Biochemist: What is the target?

Structural biologist: It is a bacterial protein containing an ArsR-type helix-turn-helix domain. The site is mostly helical, with a hydrophobic patch bordered by charged side chains. Every structure and binding effect we discuss is computed, not measured.

Biochemist: The target sequence is: MLEYIITSKAKRSLIKLLLTNPDTEFYVREISRRTGEPLNAVRRELGYLEKAGLVRSRNAGNLRYYAVVKEFPFYQELKKIIYATIGLGDFLTDKLRQSDRIELAFIYGSIARDEETAKSDVDLFVVGDIDEDELHSLVSDAQKEVRREINYSLMSKDEFIERLKKGDSFVKRVMDERKLVLKGNPDVY

Our starting minibinder is: MTIEEFRERFNKLIDKEYPKYADVLKIARELMIELYERRGLKDIEKLVDEFRQALEKFDKALEARQ

This is the structural model for those sequences.
Amino acid sequence: MLEYIITSKAKRSLIKLLLTNPDTEFYVREISRRTGEPLNAVRRELGYLEKAGLVRSRNAGNLRYYAVVKEFPFYQELKKIIYATIGLGDFLTDKLRQSDRIELAFIYGSIARDEETAKSDVDLFVVGDIDEDELHSLVSDAQKEVRREINYSLMSKDEFIERLKKGDSFVKRVMDERKLVLKGNPDVY
Amino acid sequence: MTIEEFRERFNKLIDKEYPKYADVLKIARELMIELYERRGLKDIEKLVDEFRQALEKFDKALEARQ
Repeated sequence: MLEYIITSKAKRSLIKLLLTNPDTEFYVREISRRTGEPLNAVRRELGYLEKAGLVRSRNAGNLRYYAVVKEFPFYQELKKIIYATIGLGDFLTDKLRQSDRIELAFIYGSIARDEETAKSDVDLFVVGDIDEDELHSLVSDAQKEVRREINYSLMSKDEFIERLKKGDSFVKRVMDERKLVLKGNPDVY
Repeated sequence: MTIEEFRERFNKLIDKEYPKYADVLKIARELMIELYERRGLKDIEKLVDEFRQALEKFDKALEARQ
């Protein structure tokens, strides 16, 4: 009856941390602190991920540092899956997807273009009639979890369609750029 | 593609074609299945297609290196 292979919690947490911070090297204790996973589990899972080629390491003094390998064969596809599920924290994406009041949500900007640095913000685009105070609260919680500023744009479906028709420069640019989709399908507009 | 067809192909990929990447591919499979089952096919259709294309790209890349 186990239709799903039980995946190590530590492995998911490591991949989330490393793939959402691709320009950062982490030493093992820092990864343990950031993920909340035990040191021995972190060491074991990093070993498996390094053997698979997703991460690489280097020694500096008594510490071993790990970083994701952007050249990994399906790095981009894995990044899309991570952001569609757990990359903005444990709750934000689920709440966006569960809301009947949101039709479209995606990440754009430097993270979607694979140009992010440790200081890059998350640029979030939301189409729907969700209460803005509710969205602000969800985003604020996610910012604390992911340790990045999340800048969001919120507009109703009617406003979004109107701006598309008028060729609004901001909306047109965002819709022409790369996206990491969280909910809906941007290609149907 | 049914979820059983996806699971079958993905398990073959993990166990027989790309065992080197098994630890990462199992996570991707779990996350894709969760997206499919919990959030409906519409929410994951584009991701499923892109993942399928990525698998094809890896197949080609591995063939070219032989």

How do they meet?

Structural biologist: The binder's second and third helices and one loop cover target Phe72, Pro73, Phe74 and Ile81. Salt bridges reach target residues including Lys11, Arg12 and Lys80.

Biochemist: The first mutant changes binder Asp23 to Pro, in the second helix. What happens?

Structural biologist: It is predicted to bind better and becomes the current lead. Asp23 pairs with target Lys11 and touches Tyr48. Proline gives up the salt bridge but rests against target Tyr48 and Ala52, and the pose shifts, bringing binder Phe51 onto target Phe74 and Leu78. Proline often suits the start of a helix, and its nonpolar ring may fit this surface better than a carboxylate.

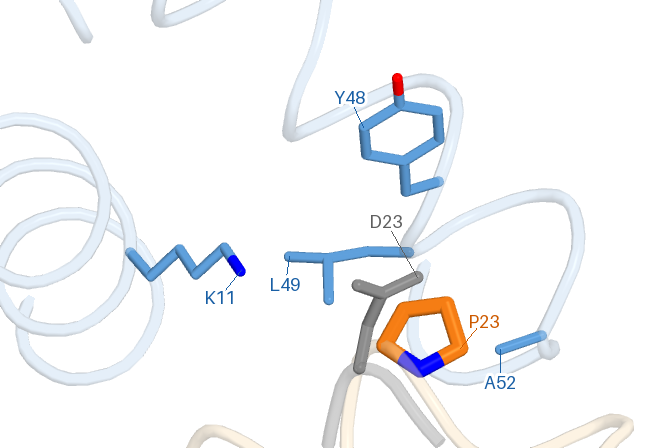
Asp23 to Pro near target Lys11, Tyr48 and Ala52, with the old side chain gray, the new one orange and target residues blue. Dashes in these pictures mark polar contacts in a single prediction; the description keeps to bonds found in a majority of the models.

Biochemist: What about Ile27 to Val and Arg38 to Gly in the second helix, with Glu50 to Thr in the third?

Structural biologist: Predicted binding is reduced, so the current lead stays. Val27 keeps isoleucine's contacts with target Lys11 and Ile15 and adds Arg12. However, Gly38 loses the salt bridge to target Asp94, and Thr50 loses the one to Lys80. Those losses, or glycine's tendency to loosen a helix, could be responsible.

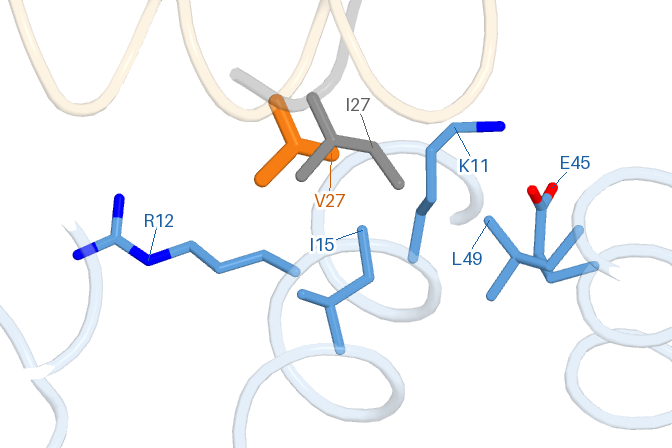
Ile27 to Val near target Lys11, Arg12 and Ile15.

Biochemist: And Phe58 to His, late in the third helix?

Structural biologist: Predicted binding is essentially unchanged, and the edit is not kept. Either ring lies against target Pro73, so this contact seems to tolerate some polarity.

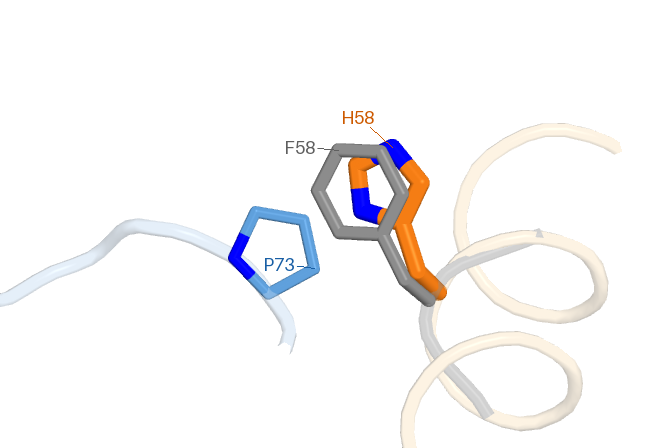
Phe58 to His beside target Pro73.

Biochemist: Suppose we combine Tyr21 to Arg, in the loop, with Glu50 to Leu and Phe58 to Gln.

Structural biologist: That is a large predicted loss, and we discard it. In the current lead, Tyr21 covers target Phe72, Pro73 and Phe74, Glu50 pairs with target Lys80, and Phe58 touches target Pro73. The mutant cannot be placed reliably, so its contacts are unknown. Putting a charge against the aromatic patch is one plausible cause.

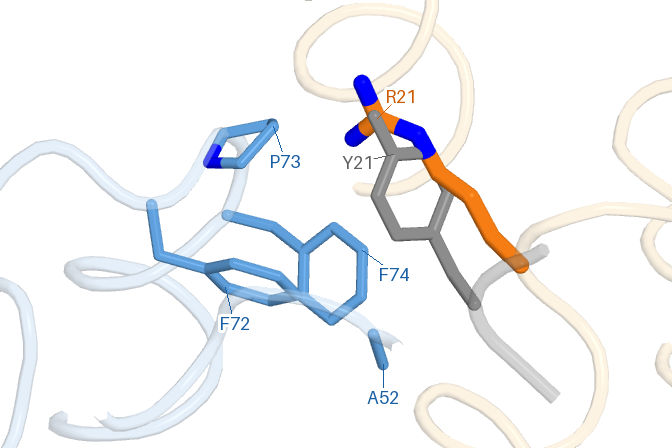
Tyr21 to Arg, overlaid on the earlier pose, near target Phe72, Pro73 and Phe74.

Biochemist: Next come Met32 to Leu in the second helix, and Phe51 to Leu and Phe58 to His in the third.

Structural biologist: Together they are predicted to boost binding, and all three enter the current lead. Leu32 keeps methionine's contact with target Ile81, and His58 stays on target Pro73. Leu51 retains target Phe74 and Glu77 but no longer reaches Leu78 or Ile81. Meanwhile binder Leu31 gains target Thr85, and binder Glu34 pairs with target Lys16. Perhaps the leucines let the helices settle more comfortably. His58 alone makes little difference, which points toward them without telling us which matters.

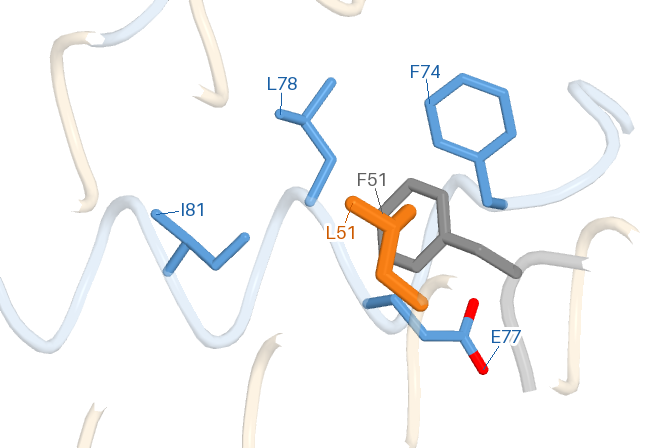
Phe51 to Leu among target Phe74, Glu77, Leu78 and Ile81.

Biochemist: How about Glu50 to Asp, Leu51 back to Phe, and Leu55 to Ser, all in the third helix?

Structural biologist: This mutant is expected to be a weaker binder, so none is kept. Asp50 still pairs with target Lys80, and Phe51 touches target Phe74 and Glu77 just as leucine does. Ser55 only grazes target Phe74, where leucine sits against it, and binder Val24 loses that ring too. Thinner coverage of Phe74 may contribute.

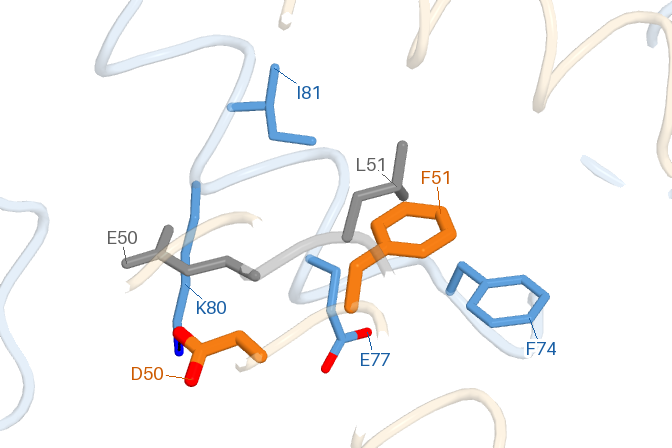
Leu51 to Phe and Glu50 to Asp near target Phe74, Glu77 and Lys80.

Biochemist: What of Tyr21 to Arg with Glu50 to Phe and, in the second helix, Leu31 to Lys?

Structural biologist: It is predicted to bind far worse and is dropped. No dependable pose emerges. Leu31 normally lies against target Arg12, Ile81 and Thr85, where lysine would bring a positive charge close to both another positive charge and a hydrophobic side chain. The mutant also gives up Tyr21's ring and Glu50's salt bridge, so there are several suspects.

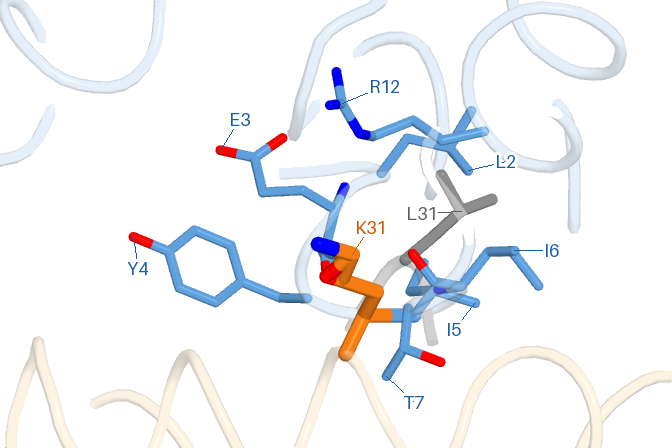
Leu31 to Lys with target residues Leu2 through Thr7 and Arg12.

Biochemist: Now take Leu31 to Ile, Arg38 to Asp and Leu51 to Arg.

Structural biologist: Predicted binding is sharply reduced, and the current lead stands. The placement is too uncertain to read new contacts. Arg38 in the current lead hydrogen-bonds to the backbone of target Thr85 and pairs with Asp90, which aspartate would probably repel. Arg51 would put a charge where leucine covers target Phe74. Ile31 looks milder, though its branching could alter the fit against target Ile81.

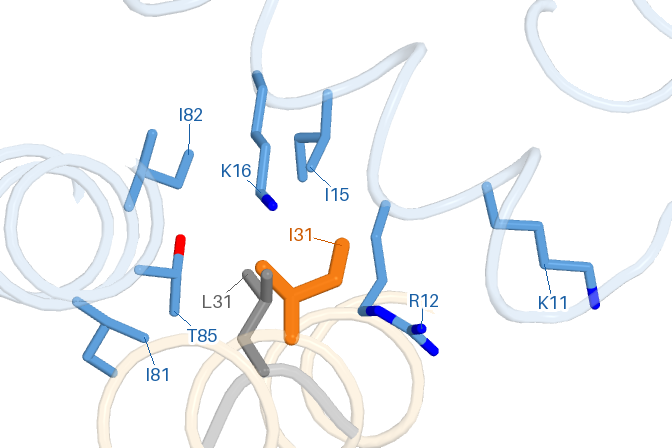
Leu31 to Ile, overlaid on the earlier pose, near target Arg12, Ile81 and Thr85.

Biochemist: And Val24 to Phe, early in the second helix, with Leu51 to Lys and His58 to Tyr?

Structural biologist: These are predicted to diminish binding greatly, and we leave them behind. The binder adopts a different pose. Phe24 keeps target Phe72 and Phe74 but trades valine's contact with Leu54 for Ala52. Lys51 pairs with target Glu77 and hydrogen-bonds to the backbone of Pro73, while Tyr58 hydrogen-bonds to the backbone of target Gly53. The added bulk or charge may displace the binder, and the new polar bonds apparently do not compensate.

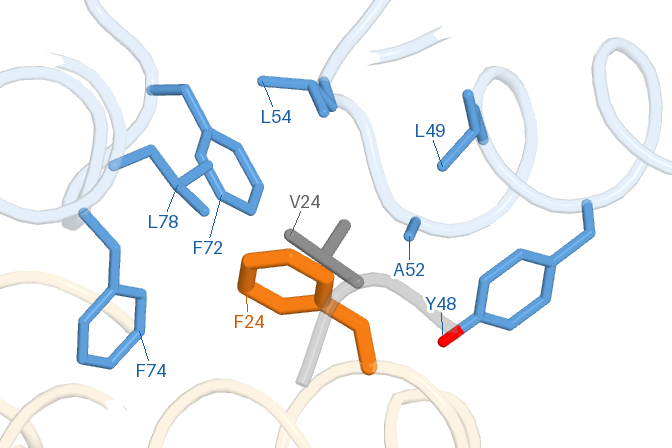
Val24 to Phe near target Ala52, Leu54, Phe72 and Phe74.

Biochemist: What happens with Glu30 to Asn, in the second helix, plus Glu50 to Val and Leu55 to Trp?

Structural biologist: We get a much weaker binder by prediction, so nothing carries forward. Glu30 rests on target Arg12, whereas Asn30 only brushes it and Ser8. Val50 touches target Glu77 but loses the Lys80 salt bridge. Trp55 stays on target Phe74, yet binder Val24 loses that contact. Crowding by tryptophan and the removal of two acids near basic target residues could both matter.

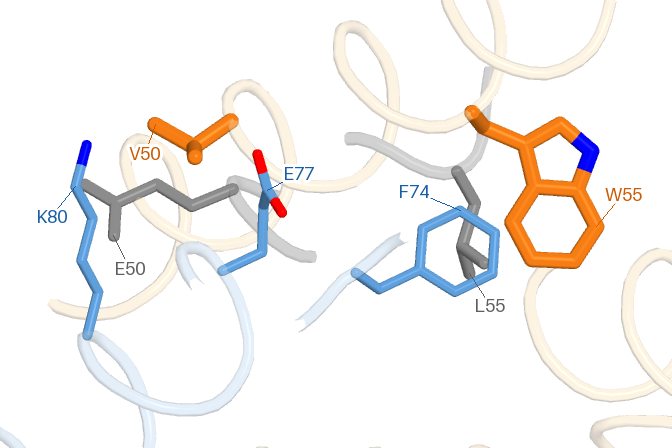
Glu50 to Val and Leu55 to Trp near target Phe74, Glu77 and Lys80.

Biochemist: What does Tyr21 to Met do alone?

Structural biologist: It is predicted to bind about as well, and the current lead keeps tyrosine. Methionine covers the same target residues, Phe72, Pro73 and Phe74. That suggests the position needs nonpolar surface more than a ring, consistent with the large predicted losses in both Arg21 mutants.

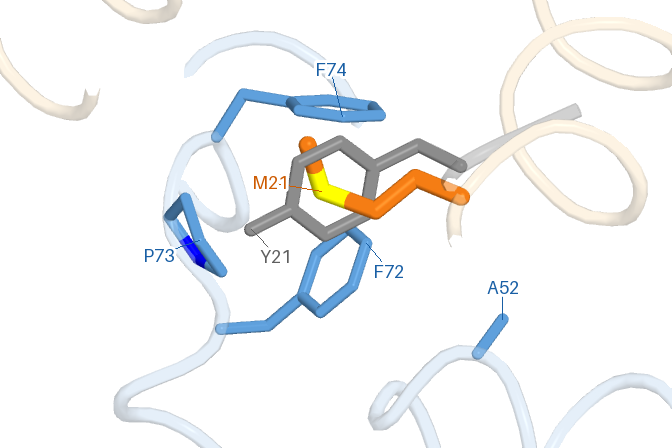
Tyr21 to Met against target Phe72, Pro73 and Phe74.

Biochemist: And His58 to Ala?

Structural biologist: Predicted binding stays about level, so histidine remains. Even alanine reaches target Pro73, although binder Arg39 loses a contact with target Asp90. With phenylalanine, histidine and alanine faring similarly, side-chain size seems to matter little here.

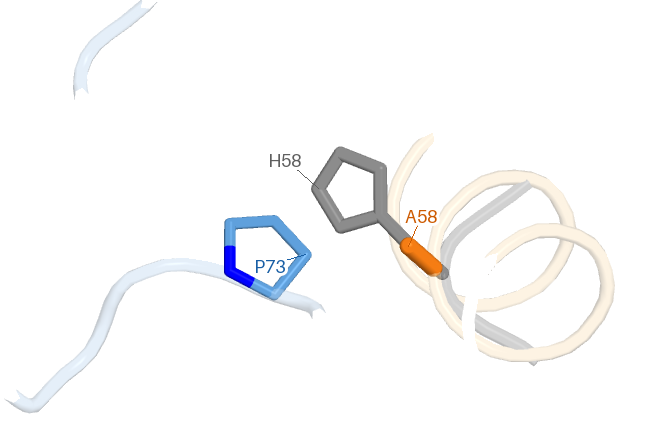
His58 to Ala beside target Pro73, with the old binder overlaid on the new pose.

Biochemist: Consider Glu30 to Asp and Leu31 to Phe, with Asp43 to Ala in the third helix.

Structural biologist: Predicted binding is improved, and this becomes the current lead. Asp30 exchanges glutamate's contact with target Arg12 for a hydrogen bond to Ser8. Phe31 keeps leucine's partners, target Arg12, Ile81 and Thr85, and adds Lys16 and Ile82. Position 43 goes from grazing target Arg97 to no lasting contact, and binder Glu34 loses its bridge to target Lys16. The larger ring plausibly fills the space between two target helices, but it cannot be credited apart from the other edits.

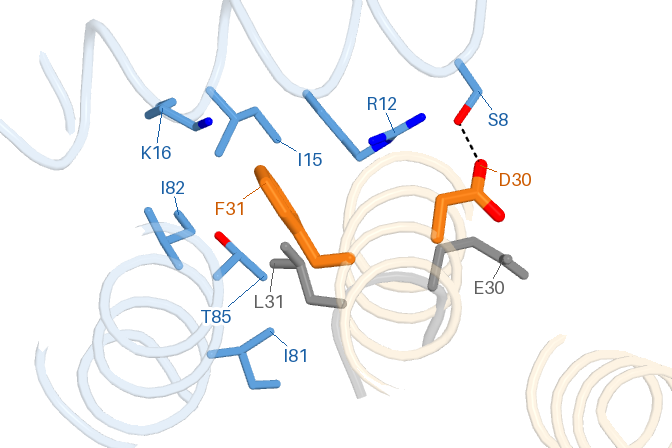
Leu31 to Phe and Glu30 to Asp near target Ser8, Arg12, Lys16, Ile81 and Ile82.

Biochemist: How do Leu25 to Ile, Leu35 to Pro and Arg38 to Met fare, all in the second helix?

Structural biologist: They bring a steep predicted loss and are set aside. The model finds no trustworthy arrangement. In the current lead, Leu25 touches target Phe74, Leu35 lies on target Ala84 and Thr85, and Arg38 hydrogen-bonds to that threonine's backbone. Methionine's side chain cannot donate that bond, and proline this deep in a helix, unlike Pro23, probably disrupts it.

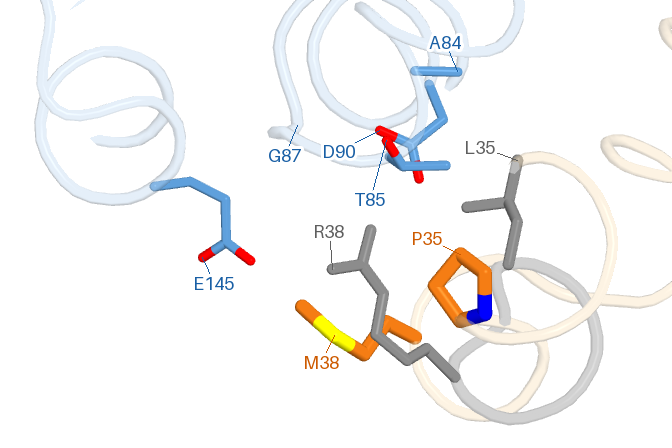
Arg38 to Met and Leu35 to Pro, overlaid on the earlier pose, near target Ala84, Thr85 and Asp90.

Biochemist: What about Glu34 to Leu, in the same helix?

Structural biologist: There is no real change in predicted binding, and glutamate stays. Its salt bridge to target Arg12 gives way to a glancing leucine contact, and binder Arg38 loses its hydrogen bond to target Thr85. Neither interaction appears essential, perhaps because water competes for such polar groups.

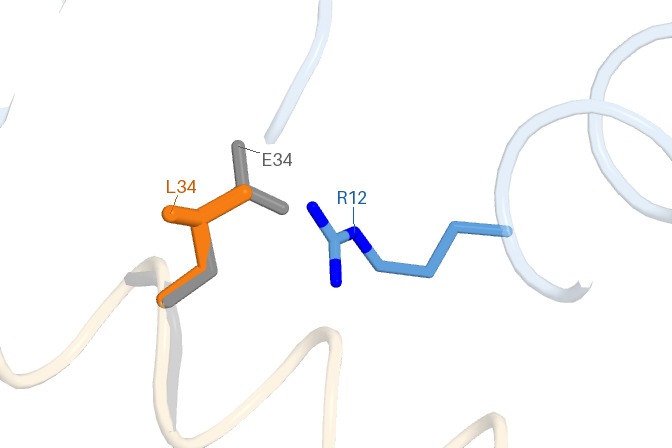
Glu34 to Leu beside target Arg12, with the old binder overlaid on the new pose.

Biochemist: And Leu55 to Gln?

Structural biologist: Binding is expected to be much the same, so the edit is not adopted. Glutamine still lies against target Phe74, while binder Tyr21 regains target Pro73 and binder His58 reaches Phe74. Compared with serine and tryptophan, this hints that moderate size matters more than hydrophobicity, though neither of those appears alone.

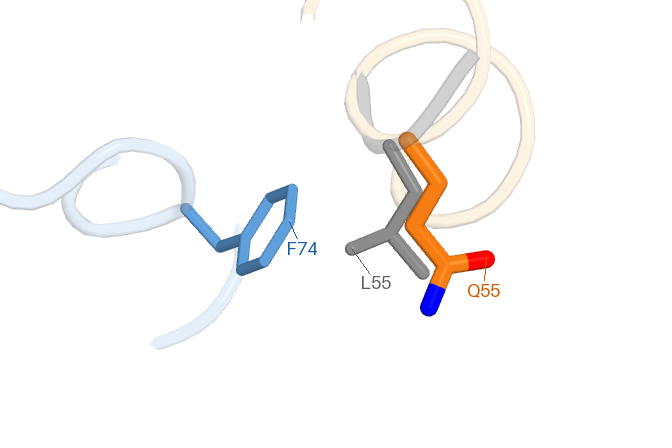
Leu55 to Gln against target Phe74.

Biochemist: Which design comes out best overall?

Structural biologist: The current lead, carrying Pro23, Asp30, Phe31, Leu32, Ala43, Leu51 and His58. It is predicted to bind far better than the start, with a confidently modelled interface.

Its sequence is: MTIEEFRERFNKLIDKEYPKYAPVLKIARDFLIELYERRGLKAIEKLVDELRQALEKHDKALEARQ

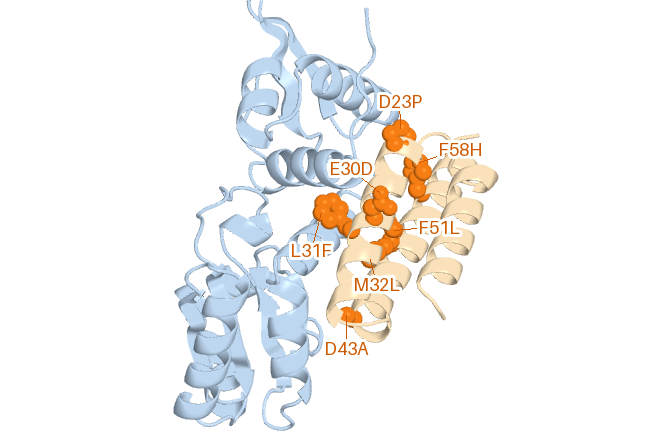
The final complex, with the target pale blue, the binder pale orange and side chains that differ from the start as orange spheres.

Biochemist: So what does this target want from a binder?

Structural biologist: The predictions favor nonpolar coverage of two neighboring areas. Around target Phe72 and Phe74, that means tyrosine or methionine at binder position 21, a compact Val24, Leu25, Leu51, and a medium-sized residue at 55. Around target Ile81 and Thr85, it means Phe31, Leu32 and Leu35. Binder Pro23, facing target Tyr48 and Ala52, is the only predicted gain traced to a single edit.

At the edges, the favored design has Asp30 bonding to target Ser8, Arg38 near target Thr85, and Glu50 pairing with target Lys80. Binder positions 34 and 58 look tolerant. The predictions argue against positive charges at 21, 31 or 51, bulky rings at 24 or 55, proline in mid-helix, and replacing Arg38 or Glu50, although all those warnings come from mutants with several edits.